Designing a minibinder against ribosomal RNA small subunit methyltransferase D

How does a small protein hold on to a surface where aromatic rings, exposed backbone and charged side chains lie side by side? Covering a ring shelters it from water, but covering a polar group can cost it hydrogen bonds that the binder then has to supply. That is the problem posed by this site on ribosomal RNA small subunit methyltransferase D, from a Gammaproteobacteria bacterium. Every structure and outcome here is computed, with no binding measured in a laboratory.

The target sequence: MTTKGKIRIIGGRYRGRKISVVHEEIRPTSDRVRETLFNWLNPKLVNKSCLDLFAGTGILGIEALSRGAKKVVFVDHRQDIVSEIKNQVTTLQLKNASVIFSDSLSYLENPKHLDPFDIIFLDPPFGVYSLEKLLEHIDKTKSLKPQGMVYYEFSQPLQKKMISNSWDNYRESHAGNVYYGLLTKKTLNKI

The starting design, a 63-residue minibinder: SKEERRIELLNEARYILEFVAENLKMRANGYDSDDEDYEIFDDRQLRKLIRRAASILEEAEAL

Predicted complex (target, then binder):
């Protein structure tokens, strides 16, 4: 394997520790984007369950564990990615990390995964899935808790038609052509 | 645009077929459904994914 660089853990218990980027086609979330995201999540992340549904390097789920998440499930459809994340979890001695080889949508639809999450990270390879499709699956499978949050990272600006019916746009930003934000479930309280 | 939608469909089908290929490779290496960390699909489940990818490719061709 050819190492292309390292990503540092920005905050929490493992601040300053680094993980290797060994799959050159996998682009990690930048330090700037991750710092912004986890500032938005603080302190809401502490003792919460998280799903890193397109894990890649695993940096989002690892950062969450470092900052006090109760557990993280990492999912990726590639065995070599799953193996590398397992190696990083072992090297860092991270507890409460589960690394699962599966298709992301198949994982959500599997009845063995009945426990919903507080936070779901959606960082698919650009162009693979629409945010609308992913949110529909999360709703259909009840994979997110009622007060839960979804992080998204896309190559195009968020369009209102993707989120307007069931979701509230809690935070949004961009860095270059990377558009990201946090969504929460809308509360129907106008009665 | 139609071209952007077609590219999305092609990428989705590729993603599914990559997982099918990985799943078959894992099965050939002795993994089975008893492994908690590896969701190994049987032939029925894999055929369902293949039919889904084929349907997506037909939709992409029609655009």
């Amino acid at each position: 394997m050819t190492t292309k660089g390292k990503i540092r853990i920005i905050g929490g218990r493992y601040r300053g520790r680094k993980i290797s980027v060994v799959h050159e086609e996998i682009r990690p979330t930048s330090d700037r984007v991750r710092e912004t995201l986890f500032n938005w999540l603080n302190p809401k992340l502490v003792n919460k369950s998280c799903l890193d549904l397109f894990a890649g390097t695993g940096i989002l789920g690892i950062e969450a564990l470092s900052r006090g998440a109760k557990k993280v499930v990492f999912v990726d459809h590639r065995q070599d990615i799953v193996s590398e994340i397992k190696n990083q979890v072992t090297t860092l001695q991270l507890k409460n990390a589960s690394v699962i080889f599966s298709d992301s949508l198949s994982y959500l639809e599997n009845p063995k995964h009945l426990d919903p999450f507080d936070i779901i990270f959606l960082d698919p390879p650009f162009g693979v899935y629409s945010l609308e499709k992913l949110l529909e699956h999360i709703d259909k499978t009840k994979s997110l808790k009622p007060q839960g949050m979804v992080y998204y990272e896309f190559s195009q600006p968020l369009q209102k038609k993707m989120i307007s019916n069931s979701w509230d746009n809690y935070r949004e930003s961009h860095a270059g052509n990377v558009y990201y934000g946090l969504l929460t479930k809308k509360t129907l309280n106008k009665i | 645009s139609k071209e952007e939608r077609r590219i999305e469909l092609l990428n989705e089908a590729r993603y599914i077929l990559e997982f099918v290929a990985e799943n078959l490779k894992m099965r050939a290496n002795g993994y089975d459904s008893d492994d908690e960390d590896y969701e190994i699909f049987d032939d029925r489940q894999l055929r369902k994914l293949i039919r889904r990818a084929a349907s997506i490719l037909e939709e992409a061709e029609a655009l």

The binder's first helix lies across target loops bearing His77, Val128 and Tyr129, and reaches Phe101 on a target strand. A binder loop pairs its backbone with that strand, while the second helix sits near the target's Lys133. Each candidate is made from the best design so far and compared with it, beginning with this starting design.

The first candidate has glycine in place of the binder's Tyr38, a loop residue resting against the target's Lys86 and Phe101. It is predicted to weaken binding and is set aside. The model cannot place this binder with confidence, so there are no new contacts to read. Losing the ring and loosening the loop are both possible causes.

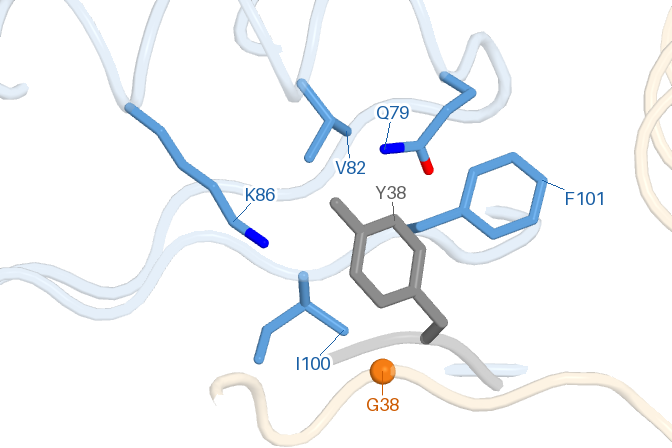
Glycine in place of Tyr38 near the target's Lys86 and Phe101, with the old side chain gray, the new residue orange and target residues blue. Only one of the repeated predictions is pictured each time, with dashes for its possible hydrogen bonds; the description keeps to bonds found in a majority of the models.

Next come methionine in place of Tyr15 and tryptophan in place of Glu39. On the first helix, Tyr15 contacts the target's Phe54, His77, Val128 and Tyr129 and hydrogen-bonds to Ser104. In the loop, Glu39 lies against the target's Ile100 and hydrogen-bonds to Ser102, Asn110 and His113. The pair is predicted to weaken binding and is dropped. Methionine reaches only His77 and Val128, while tryptophan adds contact with the target's Tyr107 but loses the side-chain hydrogen bonds. Either replacement could be responsible.

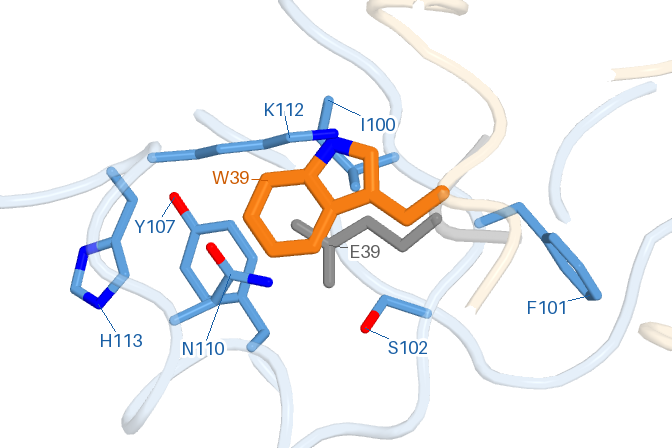
Tryptophan in place of Glu39, with the target's Ile100, Ser102, Tyr107, Asn110 and His113.

Another candidate puts tyrosine in place of Asn23, a first-helix residue that only grazes the target's Phe101. Predicted binding is essentially unchanged, so asparagine stays. The new ring does settle against Phe101, but the binder's Ile40 loses its contact there, perhaps cancelling the gain.

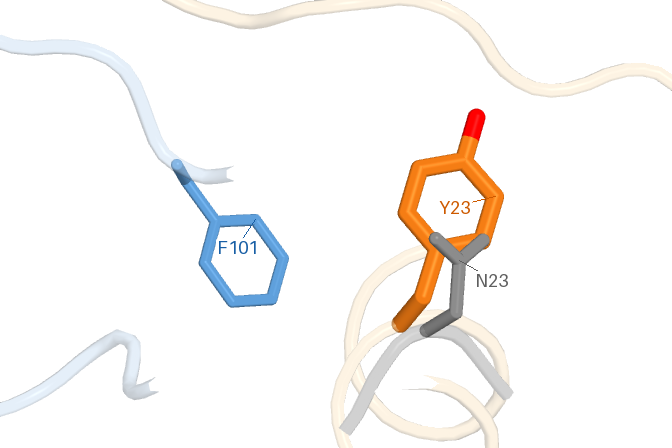
Tyrosine in place of Asn23 beside the target's Phe101.

Now consider glycine in place of Asp37, a loop residue with a salt bridge to the target's Lys86 and a backbone hydrogen bond to Phe101. This is predicted to strengthen binding, and it becomes the best design so far. The salt bridge disappears, the backbone bond survives, and the binder's Glu36 gains a backbone hydrogen bond to Lys86. Glycine allows backbone angles that other residues resist, which may let the loop fit the strand more comfortably.

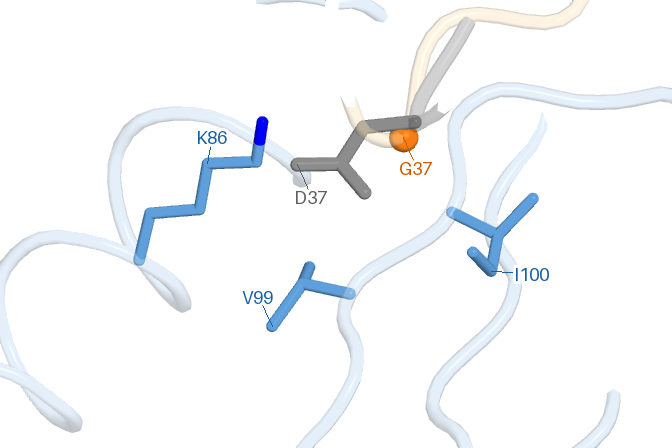
Glycine in place of Asp37, with the target's Lys86, Val99 and Ile100.

On the second helix, a candidate tries arginine in place of Leu49, which lightly brushes the target's Asp103 and Ser106. The replacement is predicted to weaken binding, and leucine remains. Arginine hydrogen-bonds to Ser106, while the binder's Tyr15 loses touch with the target's Pro125. With other contacts also coming and going, no clear cause emerges.

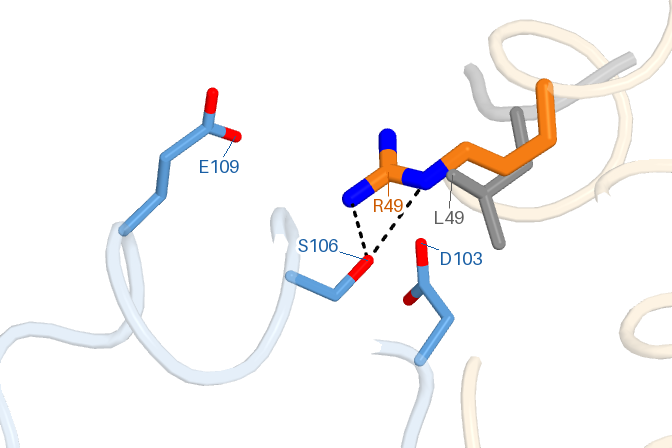
Arginine in place of Leu49, with the target's Asp103, Ser106 and Glu109.

Near the start of the first helix comes arginine in place of Glu8, which touches the target's Ser130 and hydrogen-bonds to its backbone. The change is predicted to strengthen binding and joins Gly37 in the best design so far. Arginine stretches along the target's Gly127, Val128, Tyr129 and Ser130. Its length and flat tip probably let it cover more of this loop than glutamate can.

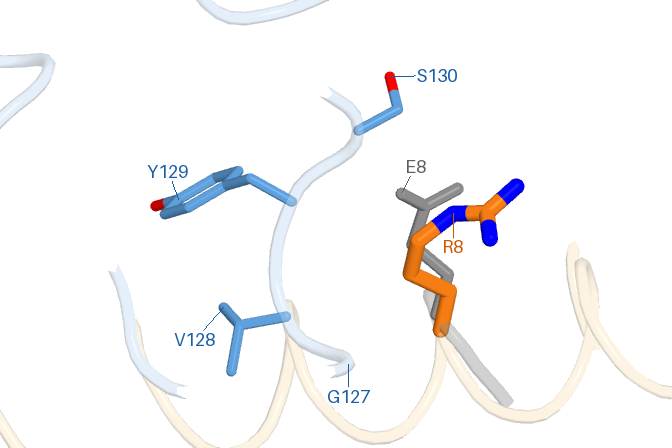
Arginine in place of Glu8 along the target's Gly127, Val128, Tyr129 and Ser130.

One candidate combines glutamate in place of Arg5 with glycine in place of Glu22, both on the first helix. Arg5 has no lasting contact with the target. Glu22 touches the target's Gln79 and Phe101, hydrogen-bonds to the Gln79 backbone and sits near Asp80. Together they are predicted to strengthen binding, and both enter the best design so far. Glu5 also stays clear of the target, Gly22 only skims Phe101, and the binder's Glu18 gains a hydrogen bond to the target's His77. Removing a negative charge near Asp80 may help, but neither replacement is tested alone.

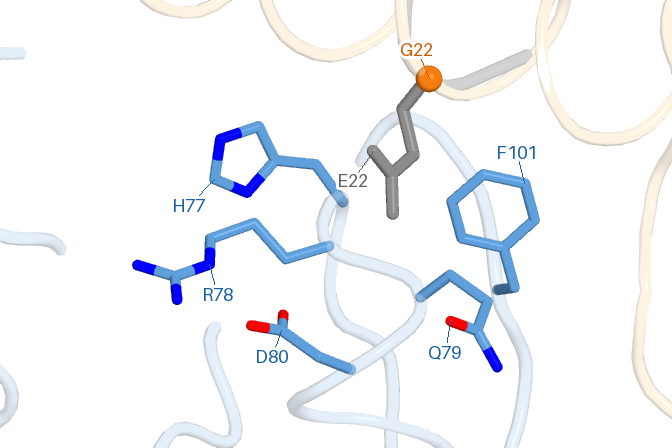
Glycine in place of Glu22, with the target's His77, Arg78, Gln79, Asp80 and Phe101.

Back in the loop, the next candidate has arginine in place of Tyr38, whose ring still lies against the target's Lys86 and Phe101. It is predicted to weaken binding and is not kept. Arginine loses Lys86 and scarcely reaches Phe101. As with glycine, the missing ring is a likely cause, and a positive charge near Lys86 may add to the cost.

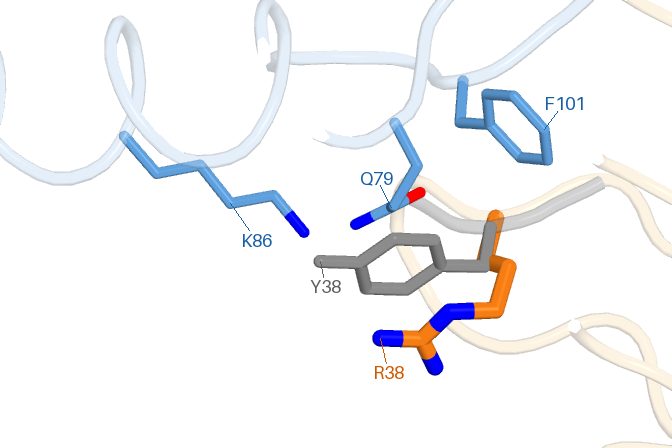
Arginine in place of Tyr38, with the target's Gln79, Lys86 and Phe101.

One position along is alanine in place of Glu39. The glutamate contacts the target's Ile100, pairs its backbone with Phe101, and hydrogen-bonds to Ser102 and His113. This candidate is predicted to weaken binding sharply and is discarded. Alanine keeps only a faint touch on Phe101. Even the backbone pairing goes, suggesting that the glutamate's side chain helps hold the loop against the strand.

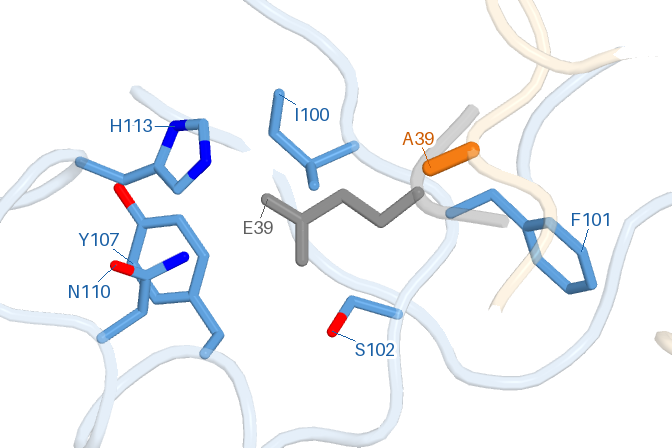
Alanine in place of Glu39, with the target's Ile100, Phe101, Ser102 and His113.

What about glutamine in place of Tyr15? At this stage the tyrosine nestles among the target's Phe54, His77, Pro125, Val128 and Tyr129, with a hydrogen bond to His77. The replacement is predicted to weaken binding, so tyrosine stays. Glutamine touches only His77 and Val128, just as methionine did. A narrow, flexible side chain seems unable to span the patch that the ring covers.

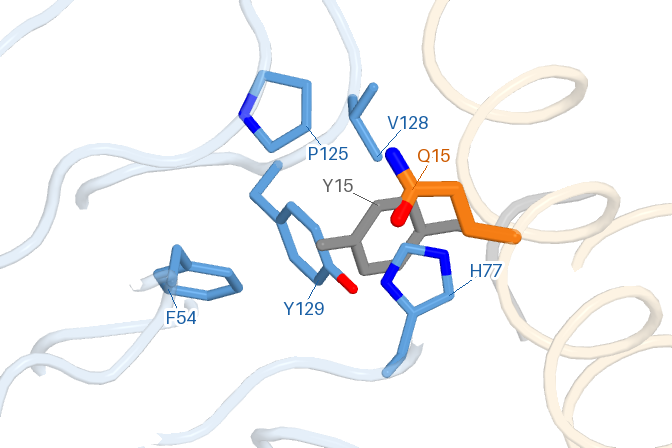
Glutamine in place of Tyr15, with the target's Phe54, His77, Pro125, Val128 and Tyr129.

A turn further along the helix comes glutamine in place of Glu18, which hydrogen-bonds to the target's His77 and lies against it and Arg78. Predicted binding holds about level, and glutamate is retained. Glutamine makes only glancing contact with His77, so the glutamate's interactions may be worth little, perhaps because water competes for them.

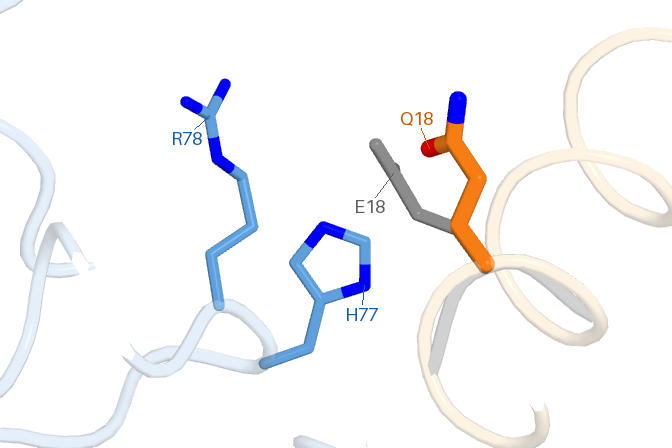
Glutamine in place of Glu18 beside the target's His77 and Arg78.

The next candidate has tyrosine in place of Phe19, a first-helix residue seated against the target's His77, Phe101, Ser102 and Asp103. It is predicted to weaken binding substantially and is dropped. Tyrosine touches the same residues, so the contacts alone do not explain the size of the effect. The added hydroxyl may be crowded, or shut away from water without a partner.

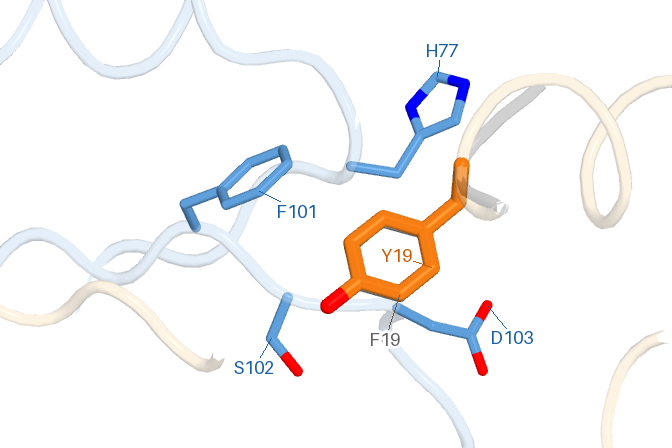
Tyrosine in place of Phe19, with the target's His77, Phe101, Ser102 and Asp103.

The second helix then receives tyrosine in place of Ile56, which just brushes the target's Lys133. This is predicted to weaken binding, leaving the best design so far as it is. Tyrosine hydrogen-bonds to Lys133, but the binder's Arg8 loses its contact and hydrogen bond with the target's Val128. The larger side chain may shift how the binder sits.

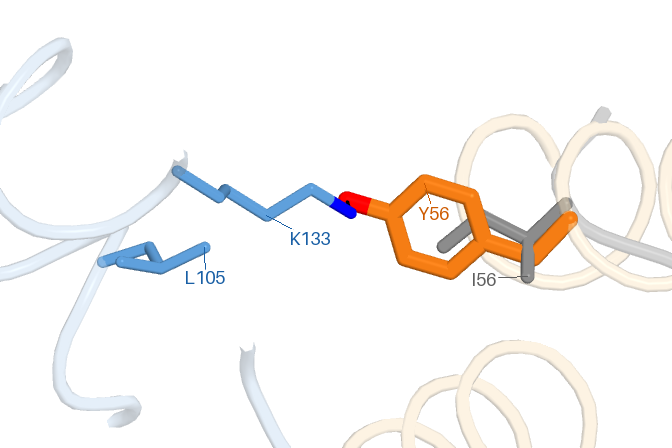
Tyrosine in place of Ile56, with the target's Leu105 and Lys133.

Another candidate puts tryptophan in place of Phe19, amid the target's His77, Phe101, Ser102 and Asp103. It is predicted to weaken binding by a wide margin and is not kept. Again the same neighbors are touched, and as with tyrosine, the binder's Leu49 loses contact with Asp103. Both results suggest a space that suits a plain phenyl ring and tolerates little extra bulk or polarity.

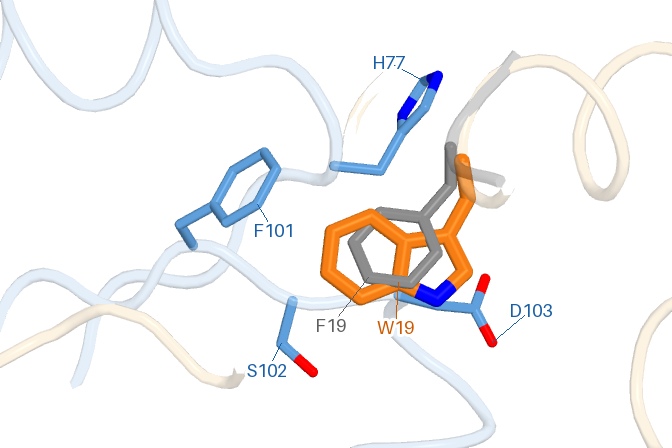
Tryptophan in place of Phe19, with the target's His77, Phe101, Ser102 and Asp103.

Next, aspartate in place of Glu12 comes with glutamine in place of Phe19. On the first helix, Glu12 leans on the target's Tyr129 and forms a salt bridge with Lys133, while Phe19 sits by the target's His77 and Phe101. The combination is predicted to weaken binding greatly and is discarded. No reliable bound arrangement emerges. The lost ring is a natural suspect, but the shorter acid could also fall short of Lys133, and the effects cannot be separated.

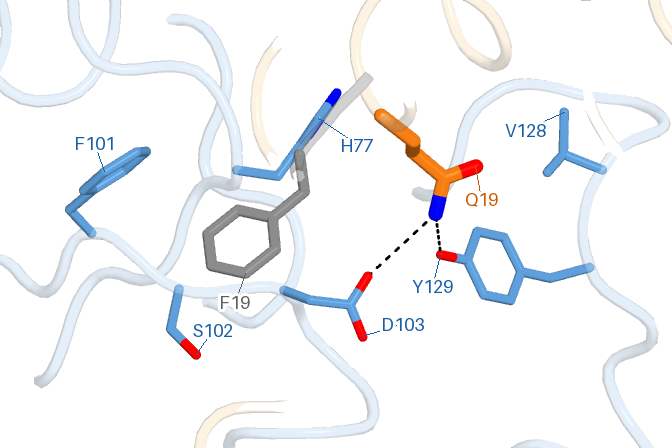
Glutamine in place of Phe19, with the target's His77, Phe101, Ser102 and Asp103.

The loop then takes lysine in place of Tyr38, the ring against the target's Lys86 and Phe101. This is predicted to weaken binding severely, and tyrosine stays. Lysine finds no stable contact, and the binder's Glu39 loses its backbone bond to Phe101. Taken with glycine and arginine, this suggests that the ring both covers the target and steadies the loop.

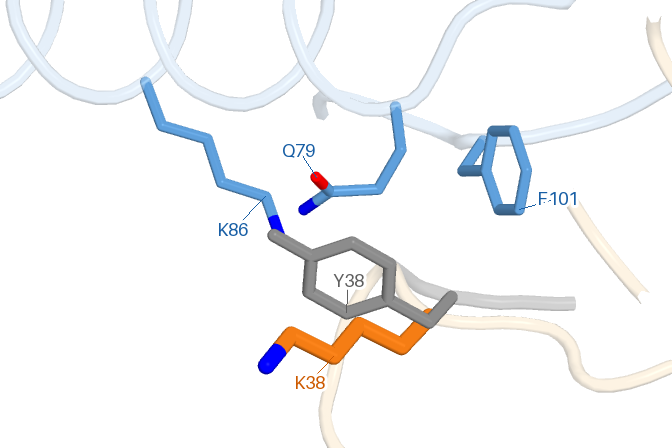
Lysine in place of Tyr38, with the target's Gln79, Lys86 and Phe101.

A further candidate has aspartate in place of Gly37, whose backbone hydrogen-bonds to the target's Phe101. The reversal is predicted to weaken binding, so glycine remains. The salt bridge to the target's Lys86 returns, but the binder's Glu36 loses its backbone hydrogen bond to that lysine. This mirrors the earlier result and suggests that the loop's fit matters more here than the charge pair.

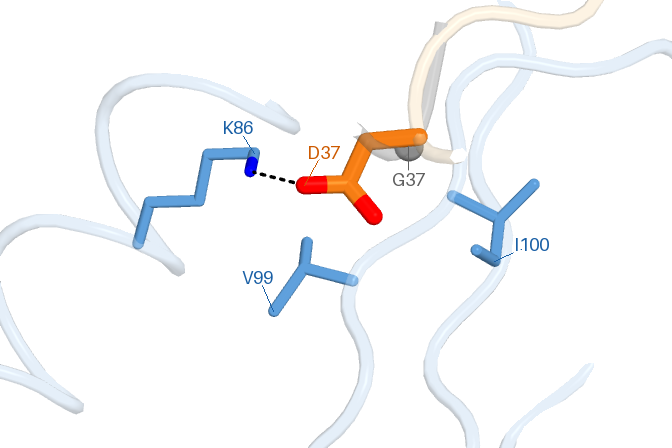
Aspartate in place of Gly37, with the target's Lys86, Val99 and Ile100.

The best design overall carries Glu5, Arg8, Gly22 and Gly37. Its interface is modelled with confidence, and it is predicted to bind far more strongly than the starting design.

Its sequence: SKEEERIRLLNEARYILEFVAGNLKMRANGYDSDDEGYEIFDDRQLRKLIRRAASILEEAEAL

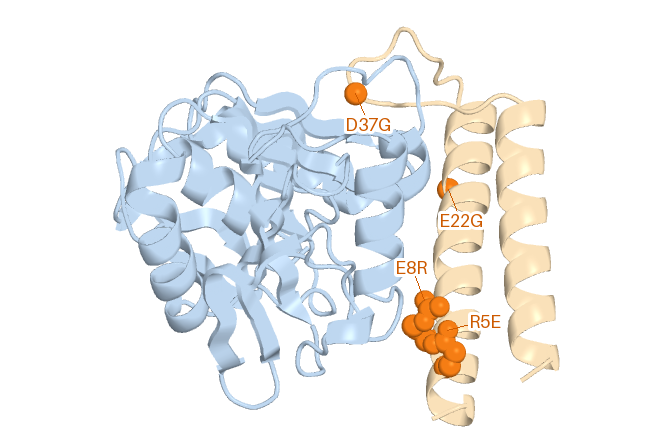
The whole final complex, with the target pale blue, the binder pale orange and side chains that differ from the start as orange spheres.

On the binder's first helix, the predictions favor tyrosine at 15 to span the target's patch around His77, Val128 and Tyr129, and phenylalanine at 19 against His77 and Phe101. They prefer arginine to glutamate at 8, along the target's Val128 loop. Glycine at 22 is favored only in company with glutamate at 5, and positions 18 and 23 show some tolerance. In the binder's loop, they favor glycine at 37, tyrosine at 38 against the target's Lys86 and Phe101, and glutamate at 39 to hydrogen-bond with Ser102 and His113.

The predictions argue against larger or more polar rings at 19, narrow side chains at 15, glycine or a positive charge at 38, and trimming away the acid at 39. They also discourage aspartate at 37, arginine at 49 and tyrosine at 56, although each offers a salt bridge or hydrogen bond. What they favor is well-fitted rings and a loop that stays paired with the target's strand.